Mutating a minibinder against a Helicobacter FkbM family methyltransferase

The target was an FkbM family methyltransferase from Helicobacter.

Target sequence: MKKEDVVTLKLTDEDVEYKMYLPFKETDYIQKIVNETKQPYEYDMLQAMLQRIPKGGVVLDVGMNIANHSLFLAANGYKVFSFEANPKMSAIAKKSIALNGFENKIKVYEMGVSNREEVAHFAEEIPYNYGAMSLTQGAPSSAGGGKLQAPRRP

Starting binder sequence: SKLKSLKYLAAIIGDDSDEVFDEVDAAMAKAKKKRKKKKKKKGAEEFADVFGDFSLEFLVYDEERGEWQLVENIEELLNLLFDSNQ

Modelled complex:
Amino acid sequence: MKKEDVVTLKLTDEDVEYKMYLPFKETDYIQKIVNETKQPYEYDMLQAMLQRIPKGGVVLDVGMNIANHSLFLAANGYKVFSFEANPKMSAIAKKSIALNGFENKIKVYEMGVSNREEVAHFAEEIPYNYGAMSLTQGAPSSAGGGKLQAPRRP
Amino acid sequence: SKLKSLKYLAAIIGDDSDEVFDEVDAAMAKAKKKRKKKKKKKGAEEFADVFGDFSLEFLVYDEERGEWQLVENIEELLNLLFDSNQ
Repeated sequence: MKKEDVVTLKLTDEDVEYKMYLPFKETDYIQKIVNETKQPYEYDMLQAMLQRIPKGGVVLDVGMNIANHSLFLAANGYKVFSFEANPKMSAIAKKSIALNGFENKIKVYEMGVSNREEVAHFAEEIPYNYGAMSLTQGAPSSAGGGKLQAPRRP
Repeated sequence: SKLKSLKYLAAIIGDDSDEVFDEVDAAMAKAKKKRKKKKKKKGAEEFADVFGDFSLEFLVYDEERGEWQLVENIEELLNLLFDSNQ
């Protein structure tokens, strides 16, 4: 692990400090943004989430990628179950988790809810709640015509 | 229309003790063991089986309404997770 690939995030609003391993900070969209801003990706949404969930609660991070959201939550006193099917992404995330000593706050499961349209179509045939949506990384809201994918964005 | 990624944050409400967190982790480890001994279970089914045993409720962000939504069980959570990728 190169020292130059480790970035320190010092977040004055939350009064927390933690590290991230960003080995692809020059090419990966999320890693580049974190390296450039020294803030977690989707920081405004994460701050809003802290206002809504109970302090010290348990959060599910489905499609954690490099654990951007999970690391922020653990630094703020939450416990997280984190799911990522891509072993290259989970390996990066686990190094960041170890850098911060968050192994007891973040439990990583290398599994996807869906990594192919066929698996996602089985789940999609279950009746939906009216008006249901998700948080997405930069995807347009209400955009239709997608297929389910494991969170494997670069 | 664009593809949506399957990525969610969901807060577990009602029971957030350290004991429940560790018990779920242990149950996930057992489920992984069974999967390796038998025909491979899909990840979504393993997730649903494990979390379904704990009678959990979830708080999930509804992006279209700009609101947090109470989700009463794992099947409803899975519906939301897959619906967002439509």

All structures and binding changes described here were computed predictions for each variant, not measurements.

Round 1 combined L9K, R65T and D83G, and predicted binding was weaker. On the binder's first strand, Leu9 had rested against target Met45, Met49, Asp61 and His69. Lysine formed a salt bridge with Asp61, but binder Lys7 lost its own, so one charge pair merely replaced another. The other two sites made no lasting contact, though their mutations may have contributed.

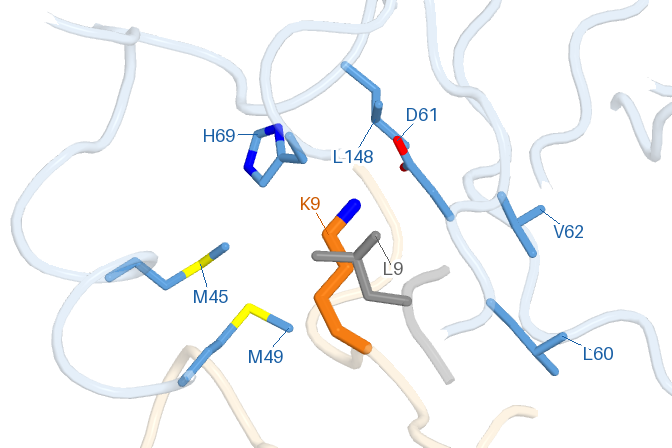
L9K beside target Met45, Met49, Asp61 and His69, with the old side chain gray, the new one orange and target residues blue. In every panel, a dashed line is a polar contact in that particular model; a bond that most other predictions lack is treated as absent in the text.

Round 2 tested K42S, which scored above the starting binder and became the working design. Loop residue Lys42 had touched target Val119, whereas serine had no steady partner. The binder shifted, bringing its Ile13 against target Pro54 and its Phe82 against target Ser114, so the benefit may have been indirect.

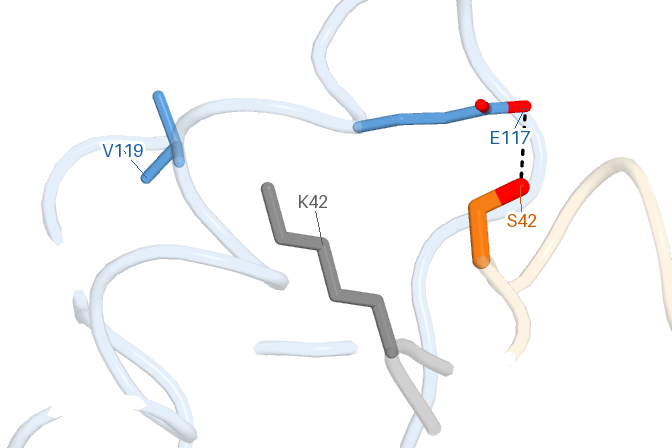
K42S near target Glu117 and Val119.

In round 3, Y8F made predicted binding much weaker. Both residues at this first-strand position lay against target Val62 and shared a backbone hydrogen bond with it. Contacts were traded elsewhere, but nothing local explained why removing a hydroxyl cost so much.

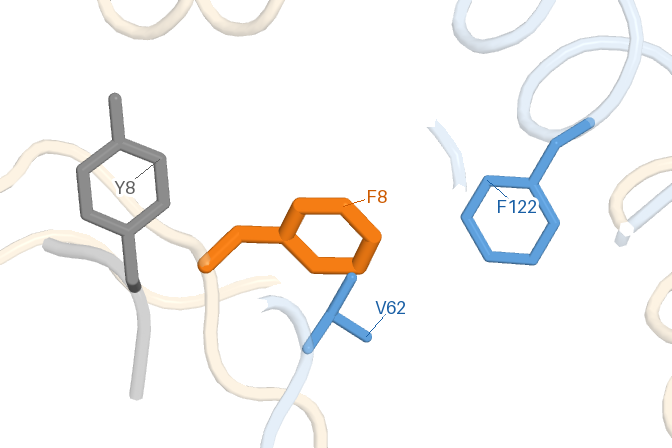
Y8F with target Val62 and Phe122, the old binder overlaid on the new pose.

Round 4 introduced I13Y, G43L and D53G, and scored far below the working design. Loop residue 13 lost its packing against target Pro54, while Leu43, in the binder's second helix, pressed on target Met111 and Val113, which glycine had only grazed. Binder Gly53 made little contact. The binder adopted a different pose, and no single mutation could be blamed.

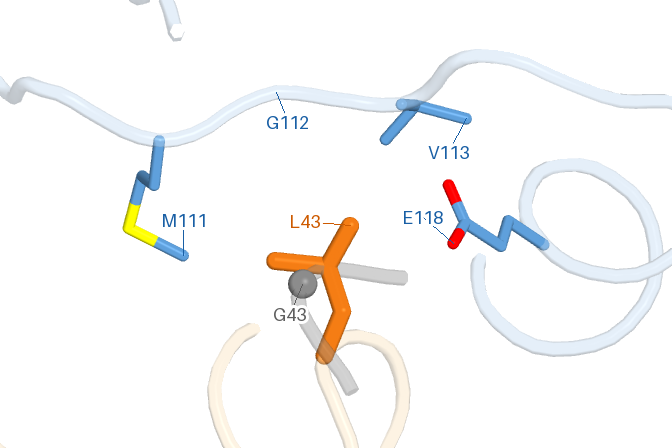
G43L overlaid near target Met111, Gly112 and Val113.

R35Y, in round 5, was predicted to be deleterious. Neither side chain at this first-helix position held a contact with the target. Binder Ile12 left target Phe81 as the pose shifted, but other contacts formed, and the cause remained unclear.

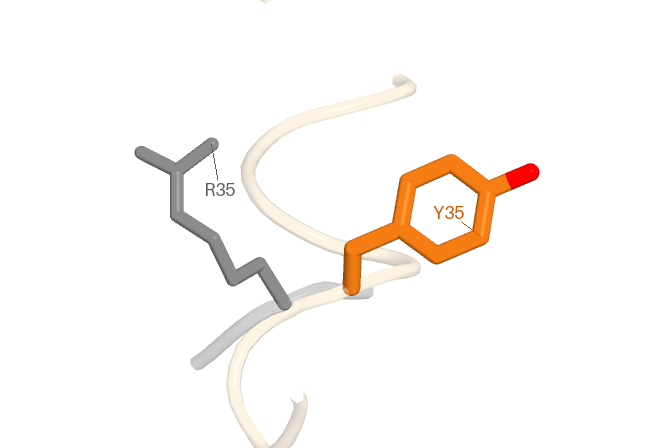
R35Y overlaid, with no target residue close enough to draw.

Round 6 brought together M28L, K41D and W68F, which were predicted to destabilize the complex. In the first helix, Leu28 exchanged target Met111 for Phe81 and Phe83. On the third strand, Phe68 kept tryptophan's partners, target Met49 and Arg52, and added Ala48. Loop residue 41 had no steady partner before or after. These contacts did not reveal which mutation was costly.

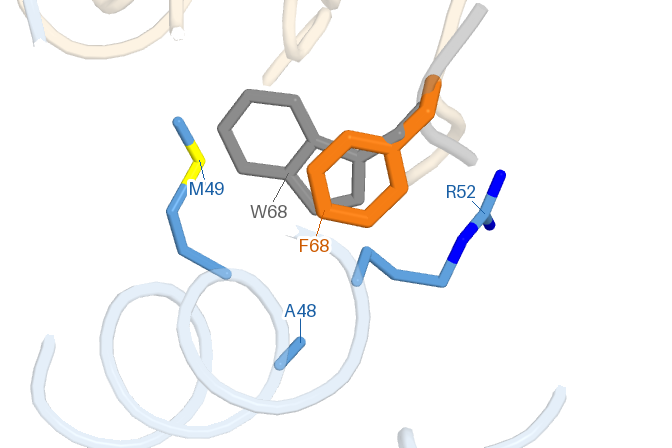
W68F overlaid beside target Ala48, Met49 and Arg52.

With D18T, F21Y and L81T in round 7, predicted binding was weaker. In the first helix, Asp18's salt bridge to target Lys79 became a hydrogen bond, and residue 21 lost target Val80. In the third helix, residue 81 only brushed the target in either form. Losing the charge pair plausibly hurt, although three mutations and a different pose left this uncertain.

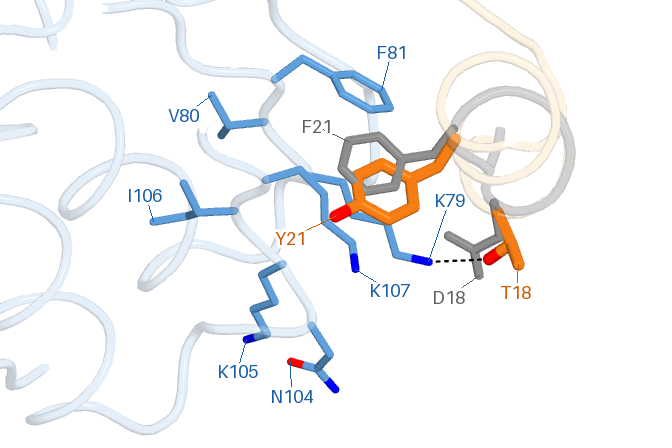
F21Y and D18T near target Lys79, Val80, Phe81 and Lys107.

Round 8 tried A10V, which scored far below the working design. Like alanine, valine on the first strand touched target Leu60 and hydrogen-bonded to its backbone, but binder Phe58 lost its contact with that leucine. The branched side chain may have crowded a site already shared with neighbors.

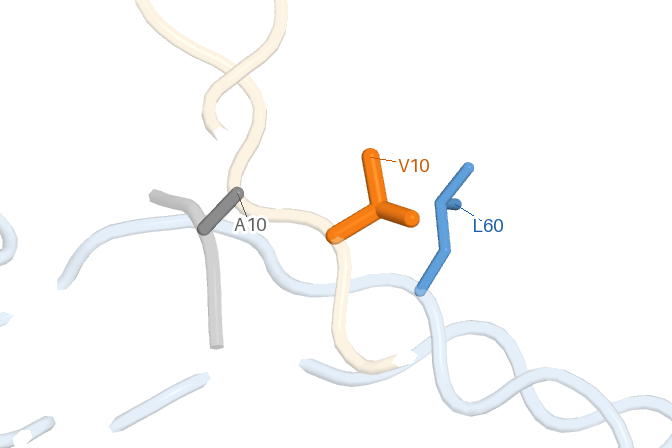
A10V beside target Leu60.

In round 9, S55D was predicted to be neutral and was not kept. Neither serine nor aspartate in this loop engaged the target, consistent with a position that tolerated a charge.

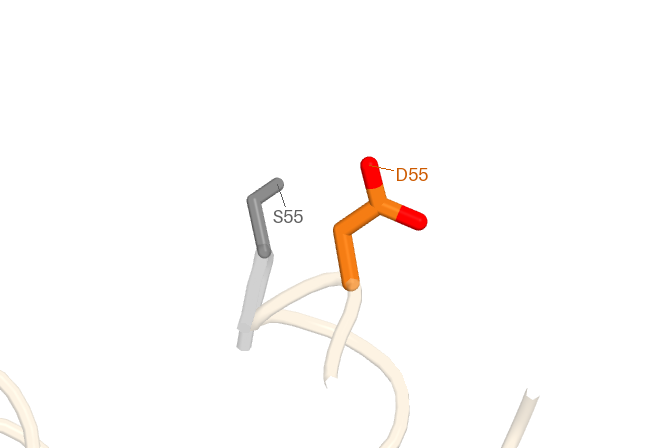
S55D, with no target residue close enough to draw.

Round 10 combined L3I, E46G and L81N, and weakened predicted binding. Near the binder's N terminus, Leu3 had leaned on target Tyr41, whereas isoleucine, in a different pose, only skimmed target Ser114, Asn115 and Arg116. Binder positions 46 and 81 had little contact to lose, but glycine and asparagine might have unsettled their helices.

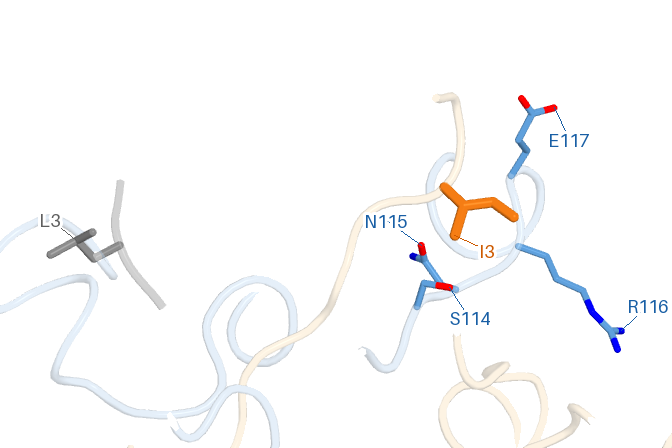
L3I overlaid near target Ser114, Asn115 and Arg116.

A44N, in round 11, was predicted to destabilize the complex. In the second helix, alanine had touched target Glu117; asparagine instead met target Val113 and Ser114 and hydrogen-bonded to the latter's backbone. That bond may not have repaid the cost of stripping water from an amide.

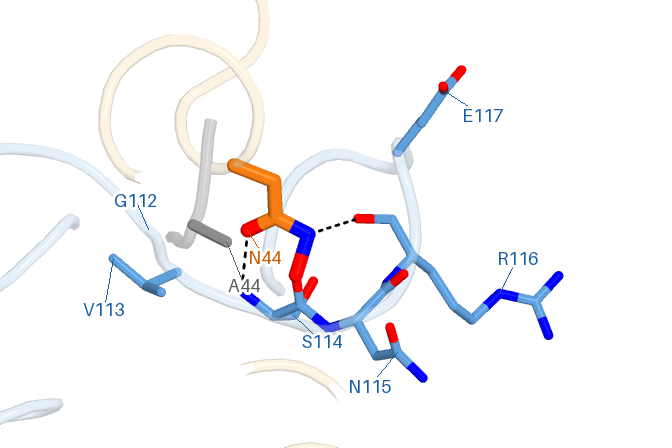
A44N beside target Val113, Ser114 and Glu117.

Round 12 joined M28L, D53G and S55D, and predicted binding was stronger, so all three entered the working design alongside K42S. Binder Met28 had lain against target Tyr109 and Met111. Leucine kept Tyr109 and reached target Phe81 and Phe83, an aromatic patch suited to a compact hydrophobic side chain. Binder Asp25 also gained contact with Phe81 and a backbone hydrogen bond to Tyr109. Binder positions 53 and 55 had no steady partners, which pointed to Leu28 without isolating it.

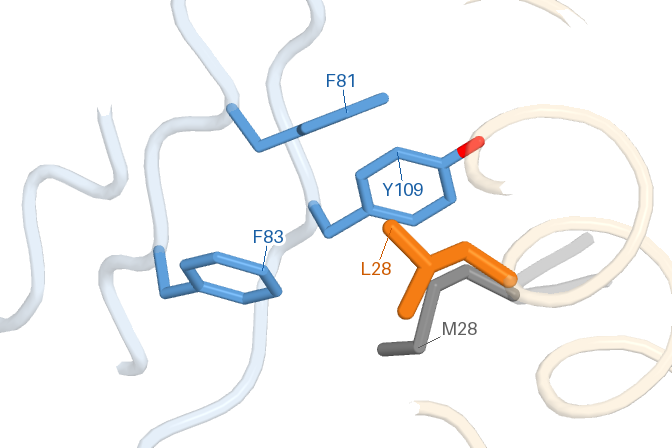
M28L overlaid against target Phe81, Phe83 and Tyr109.

Round 13 tested G43L alone, and predicted binding fell sharply. Leucine lay against target Met111 and Gly112, which glycine had scarcely reached. Further along the second helix, Glu46 lost target Met111 and Phe47 lost target Leu60, suggesting that the added bulk displaced the helix.

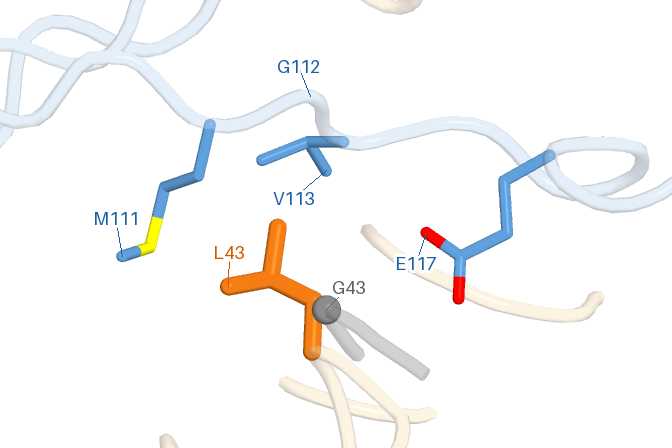
G43L overlaid beside target Met111, Gly112, Val113 and Glu117.

In round 14, A11W scored about level with the working design and was not retained. Tryptophan preserved alanine's contact with target Ile53 and added Pro54. This first-strand site apparently had room for a large ring, though any gain may have been offset by binder Glu63 approaching the like-charged target Glu42.

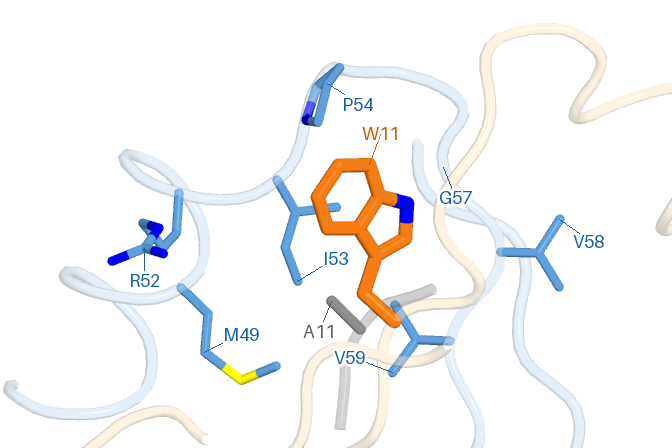
A11W near target Ile53 and Pro54.

G43H, in round 15, was predicted to be deleterious. Histidine settled against target Met111, and binder Glu46 and Phe47 lost the same contacts as with leucine. Two chemically different replacements causing the same losses suggested a need for glycine's small size or backbone freedom.

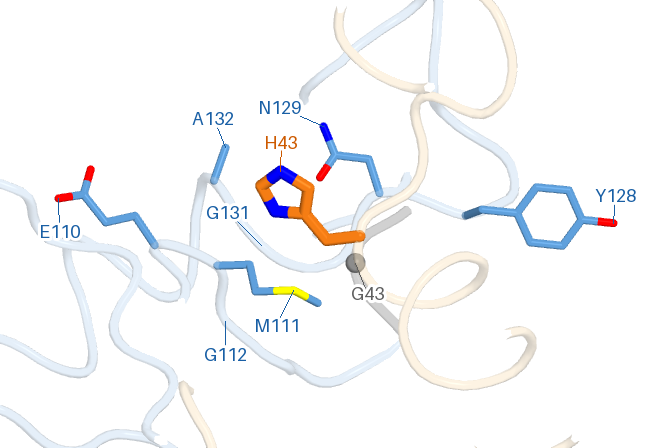
G43H overlaid near target Glu110, Met111 and Gly112.

Round 16 made the reversion L28M, which scored below the working design. Methionine returned to target Met111 and gave up Phe81 and Phe83, while binder Asp25 lost its round 12 gains. This isolated leucine's benefit in this background and suggested that K41D or W68F had masked it in round 6.

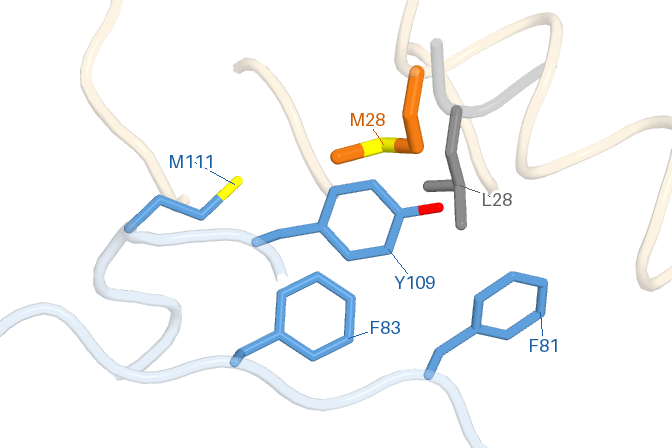
L28M with target Phe81, Phe83, Tyr109 and Met111.

In round 17, L59A weakened predicted binding. On the second strand, Leu59 had rested against target Arg52, whose side chain offers a nonpolar stretch below its charge. Alanine was presumably too short to maintain the contact.

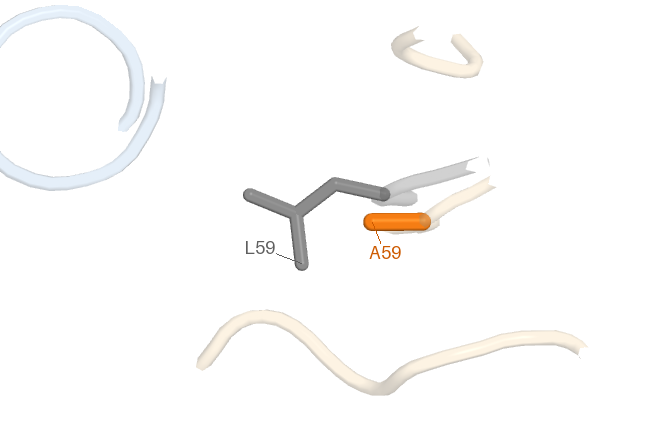
L59A overlaid, with no target residue close enough to draw.

Round 18 revisited Y8F, which was predicted to stabilize the complex and was kept. The contacts with target Val62 persisted, while binder Leu6 gained packing against target Val113 and binder Lys7 a hydrogen bond to the backbone of target Gly63. Only M28L, D53G and S55D distinguished this background from round 3, so they may have changed how the binder settled once the hydroxyl was removed.

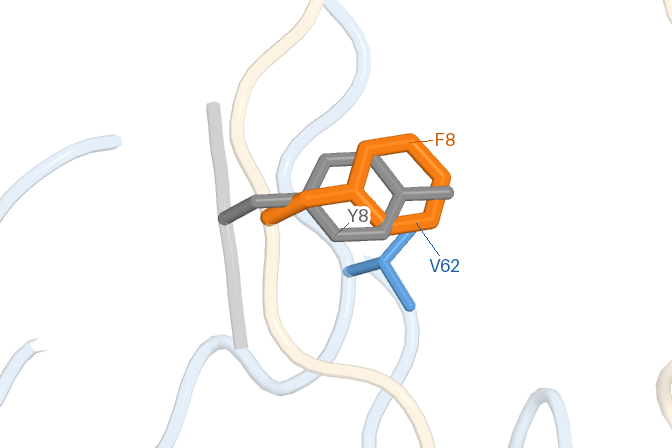
Y8F beside target Val62.

The best design carried Y8F, M28L, K42S, D53G and S55D. Its predicted binding was far stronger than the starting binder's, and its interface was modelled with confidence.

Final binder sequence: SKLKSLKFLAAIIGDDSDEVFDEVDAALAKAKKKRKKKKKKSGAEEFADVFGGFDLEFLVYDEERGEWQLVENIEELLNLLFDSNQ

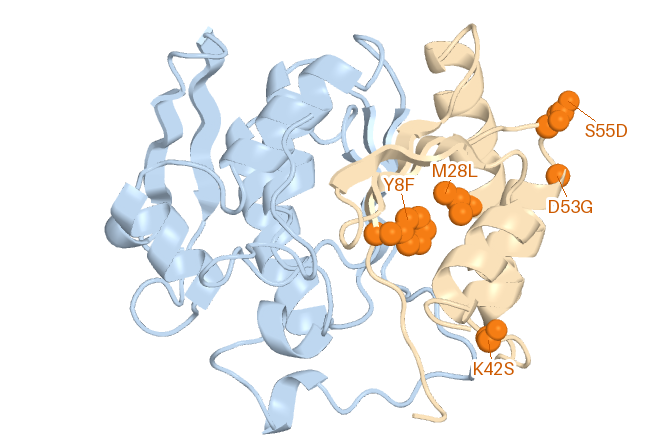
The final complex, with the target pale blue, the binder pale orange and side chains that differ from the start as orange spheres.

Against this target, the predictions favored a strand pairing backbone to backbone, with binder Phe8, Ala10 and Ile12 opposite target Val62, Leu60 and Val58. Hydrophobic side chains flanked that pairing. Binder Phe21, Val24, Leu28, Phe47, Phe51 and Phe58 together covered target Leu60, Phe81, Phe83 and Tyr109, with leucine preferred to methionine at position 28. Binder Leu9, Leu59 and Trp68 covered target Met45, Met49 and Arg52, and binder Asp18 supplied a negative charge for target Lys79.

The predictions also favored small binder residues at Ala10, Gly43, Ala44 and Ser42, which in the final complex hydrogen-bonded to the backbone of target Ser114. They argued against enlarging these residues or shortening Leu59 and, less certainly, against adding a charge at binder position 9 or removing the one at 18. Phenylalanine at position 8 was favored only with the round 12 mutations in place, so its value depended on the rest of the binder.